User: How does a nanobody grip a site where acidic side chains surround a small greasy patch? The target is an acyl carrier protein from Pseudonocardiaceae.

Target: MSPSDDVERTLVQLIAKVSGTDPVALSAGRPLTGLSLRDELDIDSLAMVELTDEIENNYGLTIPEDGLHRLQTFGDVADYLRAAA

Starting nanobody: AVQLQASGGGFVQPGGSLRLSCAASGFVSGIKVEGWFRQAPGKEREFVSAIRLKSGRTYYADSVKGRFTISRDNSKNTVYLQMNSLRAEDTATYYCAARSLDPLRNRYHRYWGQGTQVTVSS

Here is the predicted structure of the unmutated complex.
Amino acid sequence: MSPSDDVERTLVQLIAKVSGTDPVALSAGRPLTGLSLRDELDIDSLAMVELTDEIENNYGLTIPEDGLHRLQTFGDVADYLRAAA
Amino acid sequence: AVQLQASGGGFVQPGGSLRLSCAASGFVSGIKVEGWFRQAPGKEREFVSAIRLKSGRTYYADSVKGRFTISRDNSKNTVYLQMNSLRAEDTATYYCAARSLDPLRNRYHRYWGQGTQVTVSS
Repeated sequence: MSPSDDVERTLVQLIAKVSGTDPVALSAGRPLTGLSLRDELDIDSLAMVELTDEIENNYGLTIPEDGLHRLQTFGDVADYLRAAA
Repeated sequence: AVQLQASGGGFVQPGGSLRLSCAASGFVSGIKVEGWFRQAPGKEREFVSAIRLKSGRTYYADSVKGRFTISRDNSKNTVYLQMNSLRAEDTATYYCAARSLDPLRNRYHRYWGQGTQVTVSS
């Protein structure tokens, strides 16, 4: 399994955990990269705080608060994580 | 379940201050994040501030940075929002919210408190 596949799989699990949905249902029949965290994945601002913490713990990194504005889609987060590796 | 009780709203002149409180009860050990949202009449509810309970890390909407401070008293399971330098645009119903981790399903759930009205008017 490639590293990019691992990042996307992990991110699906974390988003499902935070949004309270089934990971399989979250990704069902659609590409994930362009999905809006807020509008399509139900990650509001409070949930984004939780998602940030889950990501930081999983990858051992710190996401700056002022950088959160750039993380609007699933793909944005996945790209950030790949670059931070 | 988690119950949240928000209080501390009122009428204040521009430039004034208020402190909001949000007391949590019920299954409080699962709460990981608490925060404040606000909604003015005819507008969408917007994020104001949040605090992570374990680390104490805080988050603020740009419109309130430098004027509002969120804090928590762990012994009382109560989150505070200190609002200074209030402006007419801060007029809204303020809601506290909490997100709790359900350990059985490994999923978060969101809880809302009743609103408390803040009115800033000269």

Advisor: It has to cover the hydrophobic surface while leaving nearby charges with partners or water. The structures and binding changes here are all computed, not measured. Numbering runs sequentially along each chain, without an antibody scheme.

User: The first trial puts leucine in place of Arg107, a CDR3 residue that lies against target Gly20 and hydrogen-bonds to the Thr21 backbone. Is binding going to be worse?

Advisor: No, it is predicted to be better, and this becomes the best design so far. Leu107 rests on target Lys17, whose hydrocarbon stem and positive tip probably suit leucine better than arginine.

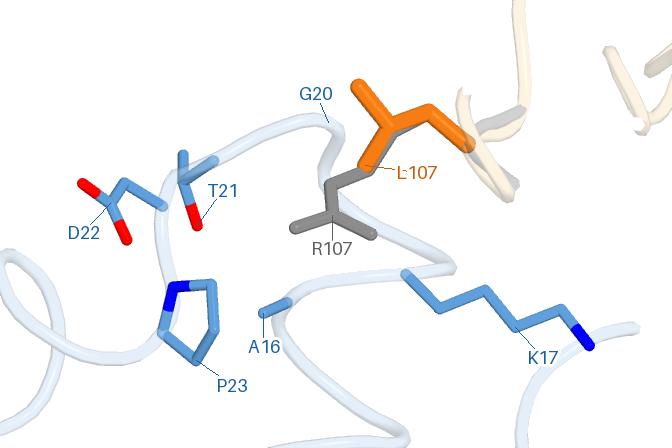
Leucine (orange) in place of Arg107 (gray), with target residues including Lys17, Gly20 and Thr21 in blue. In every panel, a dashed line is a polar contact in that particular model; the text goes by what most predictions agree on, which may be fewer bonds.

User: In CDR2, Arg57 makes a salt bridge with target Glu56 and a hydrogen bond to the Ile63 backbone. With asparagine in its place, is binding up, down or flat?

Advisor: Down, in the prediction. Asn57 has no stable contact with the target, probably being too short to reach either partner.

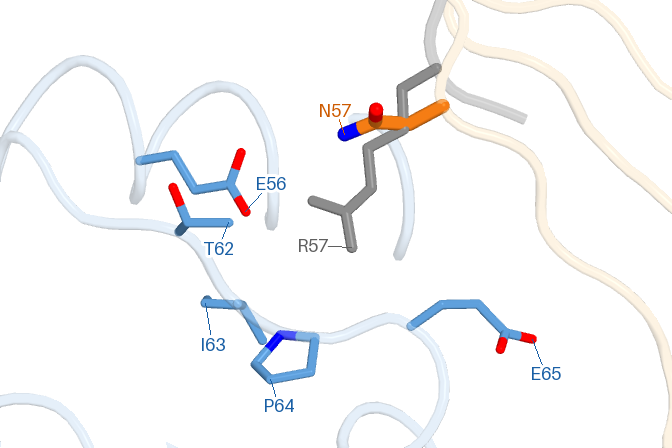
Asparagine in place of Arg57, near target Glu56 and Ile63.

User: Does methionine in place of that same Arg57 hold the target more firmly than the best design so far?

Advisor: No, about as firmly by the prediction, so arginine stays. Met57 only grazes target Ile63, but binder Lys65 gains a salt bridge with target Glu65, which may offset the loss.

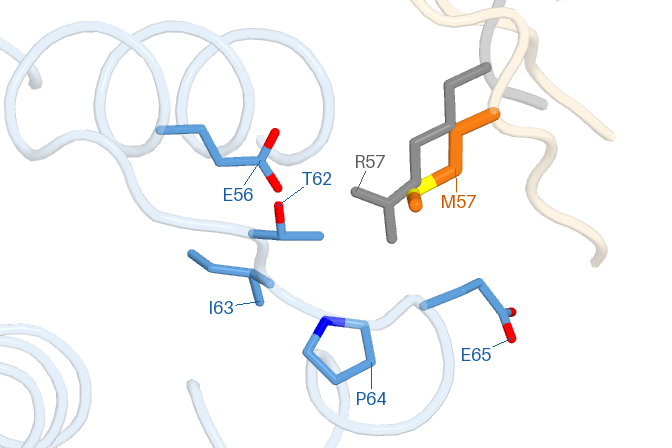
Methionine in place of Arg57, near target Glu56, Ile63 and Glu65.

User: Arg52 in CDR2 now hydrogen-bonds to target Thr52 and pairs with Asp53 and Glu56. Is serine in its place harmful or helpful?

Advisor: Neither; it is modelled as roughly neutral and is not kept. Ser52 hydrogen-bonds to target Asp53, and binder Lys54 to target Asn57. Either these compensate, or the old salt bridges are worth little.

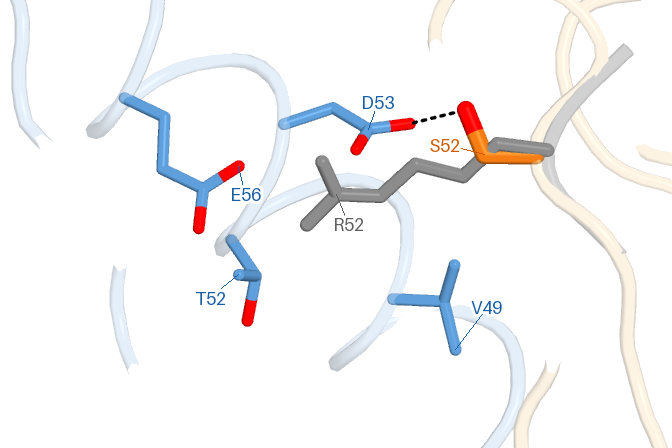
Serine in place of Arg52, near target Thr52, Asp53 and Glu56.

User: Ala50 in CDR2 just brushes target Leu46 and Val49. Will arginine in its place make binding worse?

Advisor: Yes, predicted binding is far worse, with no reliable placement of the nanobody. A long, charged side chain probably cannot fit against this hydrophobic patch.

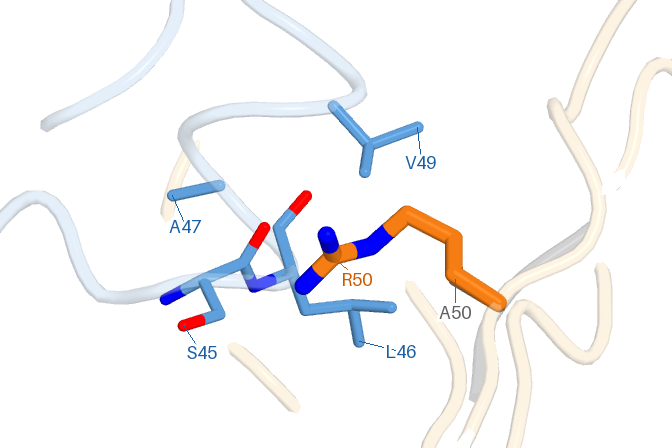
Arginine in place of Ala50, laid onto the earlier design's pose, near target Leu46 and Val49.

User: Thr58 in CDR2 makes only glancing contact with target Glu65. Up, down or flat for alanine in its place?

Advisor: Flat, as computed, so threonine stays. Alanine's contact is equally faint, suggesting that this side chain contributes little.

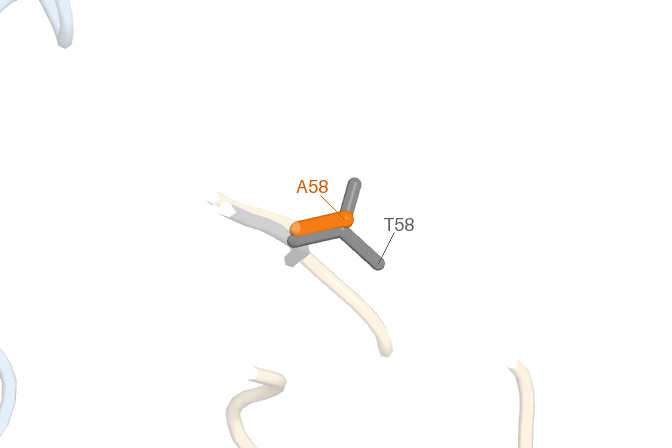
Alanine in place of Thr58, with no target residue close enough to draw.

User: Tyr59 in CDR2 lies across target Val49, Glu65 and Leu68. I'm curious whether histidine in its place gives a firmer hold.

Advisor: No, the expected hold is about the same, and tyrosine remains. His59 keeps the Val49 contact and hydrogen-bonds to target Glu65, perhaps balancing the loss of the Leu68 contact and of binder Tyr60's backbone bond to Glu65.

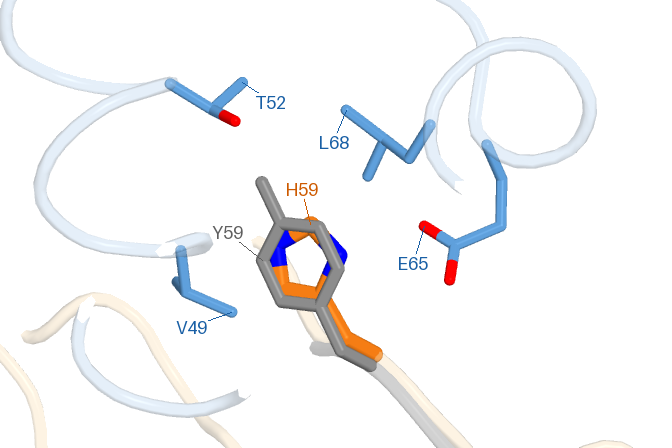
Histidine in place of Tyr59, near target Val49, Glu65 and Leu68.

User: Arg99 in CDR3 rests on target Leu46 and Ala47, hydrogen-bonds to the Val18 backbone and forms a salt bridge with Glu50. Is isoleucine in its place harmful or helpful?

Advisor: Harmful, the prediction says. Ile99 keeps the two hydrophobic contacts but loses both polar links, the likely cost. A new hydrogen bond from binder Tyr108 to target Glu50 apparently cannot make up for them.

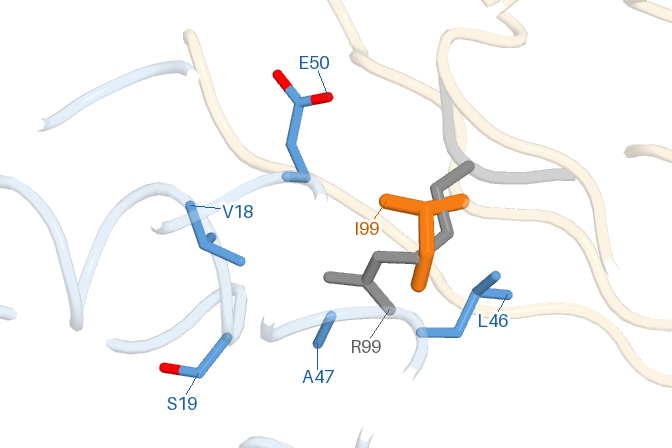
Isoleucine in place of Arg99, near target Val18, Leu46 and Glu50.

User: Is lysine in place of Arg99, facing those same partners, going to bind worse?

Advisor: Yes, it is predicted to. Lys99 retains the bond to target Val18 and the contacts with Leu46 and Ala47, but loses Glu50. Positive charge alone seems insufficient; arginine's broad guanidinium group can serve two partners at once.

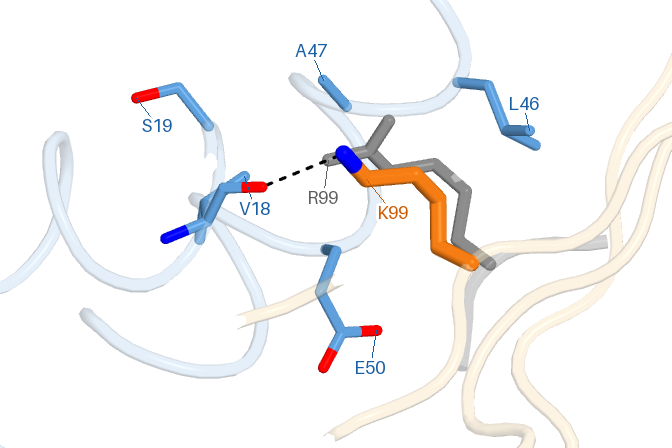
Lysine in place of Arg99, near target Val18, Ala47 and Glu50.

User: Arg110 in CDR3 forms salt bridges with target Asp42 and Asp44. With lysine in its place, is binding up, down or flat?

Advisor: Flat in the model, so the swap is dropped. Lys110 pairs only with Asp44, suggesting that the Asp42 bridge adds little.

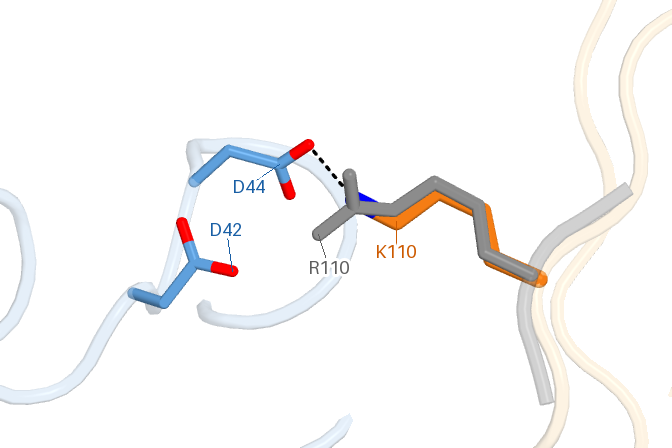
Lysine in place of Arg110, near target Asp42 and Asp44.

User: What about isoleucine in place of Arg52, the partner of target Thr52, Asp53 and Glu56? Is the target held more firmly?

Advisor: Yes, more firmly by the prediction, and Ile52 joins Leu107 in the best design so far. It sits against target Val49 and Asp53, while binder Ala50 gains contact with Val49 and binder Val33 loses it. Covering the edge of the greasy patch may be worth more than salt bridges that compete with water.

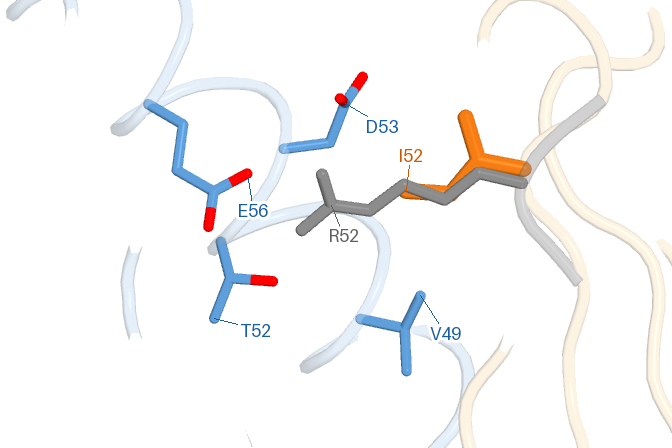
Isoleucine in place of Arg52, near target Val49 and Asp53.

User: Binder Arg99 still links target Val18 and Glu50. Is tyrosine in its place harmful or helpful?

Advisor: Harmful to computed binding. The ring touches target Val18, Leu46 and Ala47, but supplies neither the backbone hydrogen bond nor the salt bridge. Extra bulk seems no substitute for them.

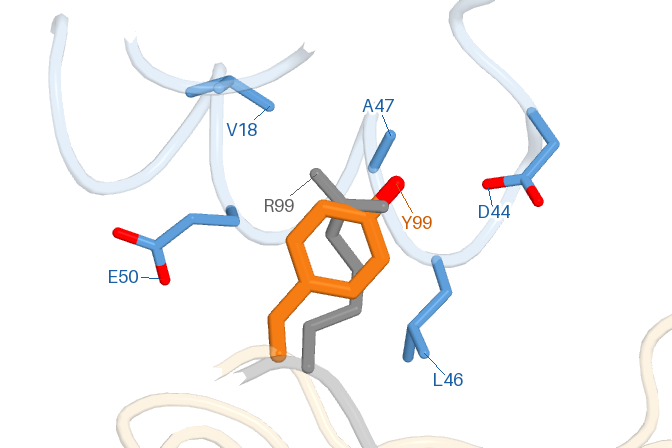
Tyrosine in place of Arg99, near target Val18, Leu46 and Glu50.

User: Asn106 in CDR3 leans on target Lys17. Will arginine in its place weaken binding?

Advisor: Yes, modelled binding is weaker. Arg106 hardly reaches Lys17, possibly because the two positive charges repel.

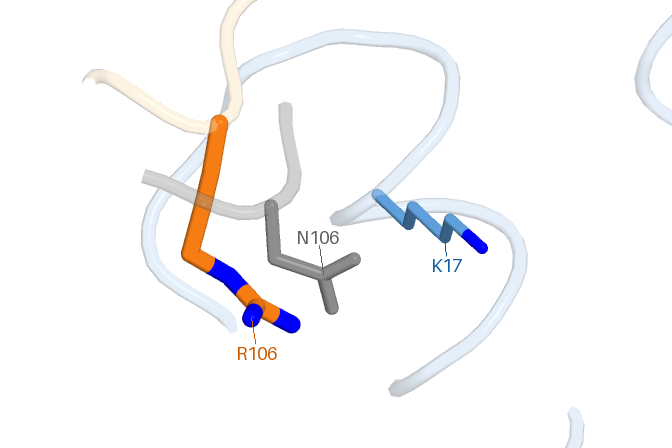
Arginine in place of Asn106, near target Lys17.

User: Val33 in CDR1 nestles against target Leu46 and Glu50. Up, down or flat for tyrosine in its place?

Advisor: Far down, in the prediction. Tyr33 keeps Glu50 and hydrogen-bonds to target Asp53, but leaves Leu46. Binder Arg99, Tyr108 and Arg110 lose contacts with target Ala47, Glu50 and Asp42 respectively, suggesting that the large ring disturbs CDR3.

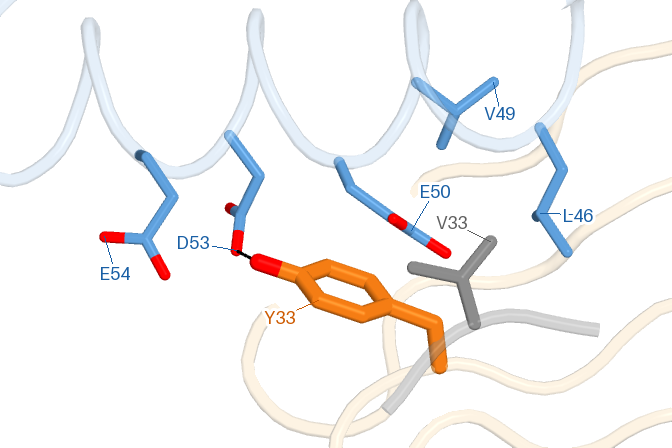
Tyrosine in place of Val33, near target Leu46, Glu50 and Asp53.

User: Binder Arg110 still pairs with target Asp42 and Asp44. Does glutamine in its place leave the target more firmly bound?

Advisor: Yes, far more firmly as predicted, making this the best design so far. Gln110 hydrogen-bonds to target Asp44, and the binder's framework Phe37 gains contact with that residue. A smaller, neutral side chain may let the surfaces settle closer, though the contacts do not fully explain so large a gain.

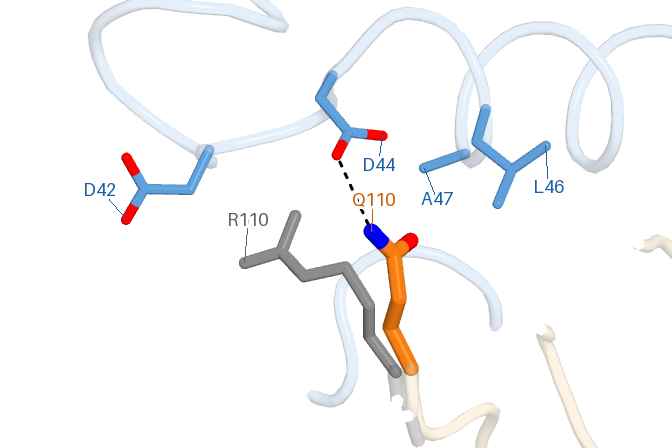
Glutamine in place of Arg110, near target Asp42, Asp44 and Leu46.

User: With Gln110 present, is isoleucine in place of Arg99, the link between target Val18 and Glu50, harmful or helpful?

Advisor: Very harmful, by the prediction. Ile99 again keeps only target Leu46 and Ala47. This time binder Val33 also loses target Glu50, and binder Phe37 loses target Asp44, which may explain the larger penalty.

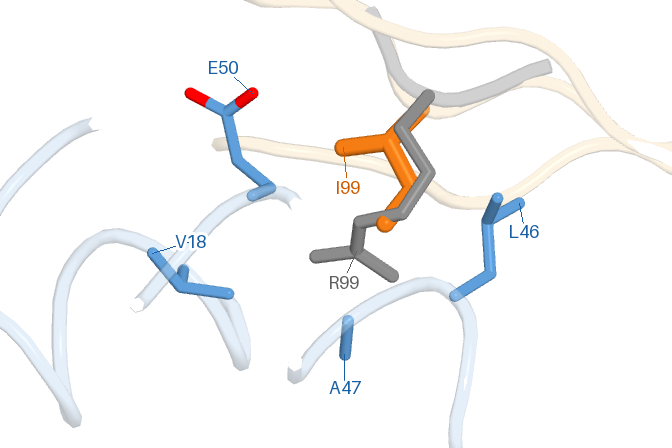
Isoleucine in place of Arg99, near target Val18, Leu46, Ala47 and Glu50.

User: Which design is best overall?

Advisor: The one carrying Ile52, Leu107 and Gln110, each in place of an arginine. It is predicted to bind far better than the start, with a confidently modelled interface.

Final nanobody: AVQLQASGGGFVQPGGSLRLSCAASGFVSGIKVEGWFRQAPGKEREFVSAIILKSGRTYYADSVKGRFTISRDNSKNTVYLQMNSLRAEDTATYYCAARSLDPLRNLYHQYWGQGTQVTVSS

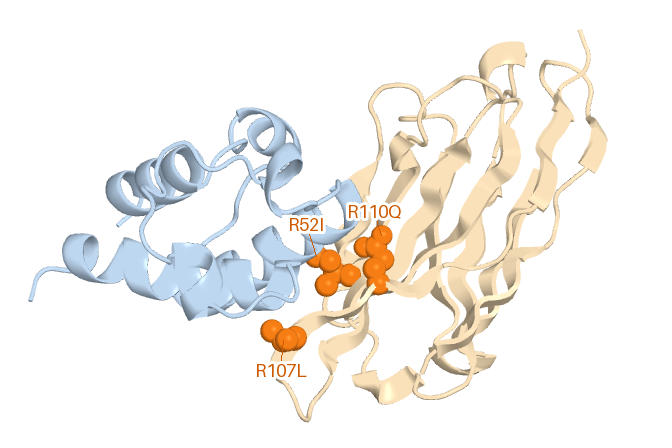
The final complex, with the target pale blue, the binder pale orange and the changed side chains as orange spheres.

User: So what does this target want from a binder?

Advisor: The predictions favor hydrophobic cover for target Leu46 and Val49, supplied by binder Val33, Phe37, Ala50, Ile52 and Tyr59, with histidine tolerated at 59. Binder Leu101, Asn106, Leu107 and Tyr108 provide uncharged surroundings for target Lys17, and Tyr108 also hydrogen-bonds to its backbone and to target Glu54.

They favor arginine where it joins an acid to the target's backbone: above all at binder position 99, and also at 57, although methionine does about as well there. Elsewhere, an acidic target does not automatically call for positive charge, since isoleucine is preferred at binder position 52 and glutamine at 110. They argue against bulky side chains at binder positions 33 and 50, a short polar one at 57, arginine beside target Lys17, and giving up Arg99.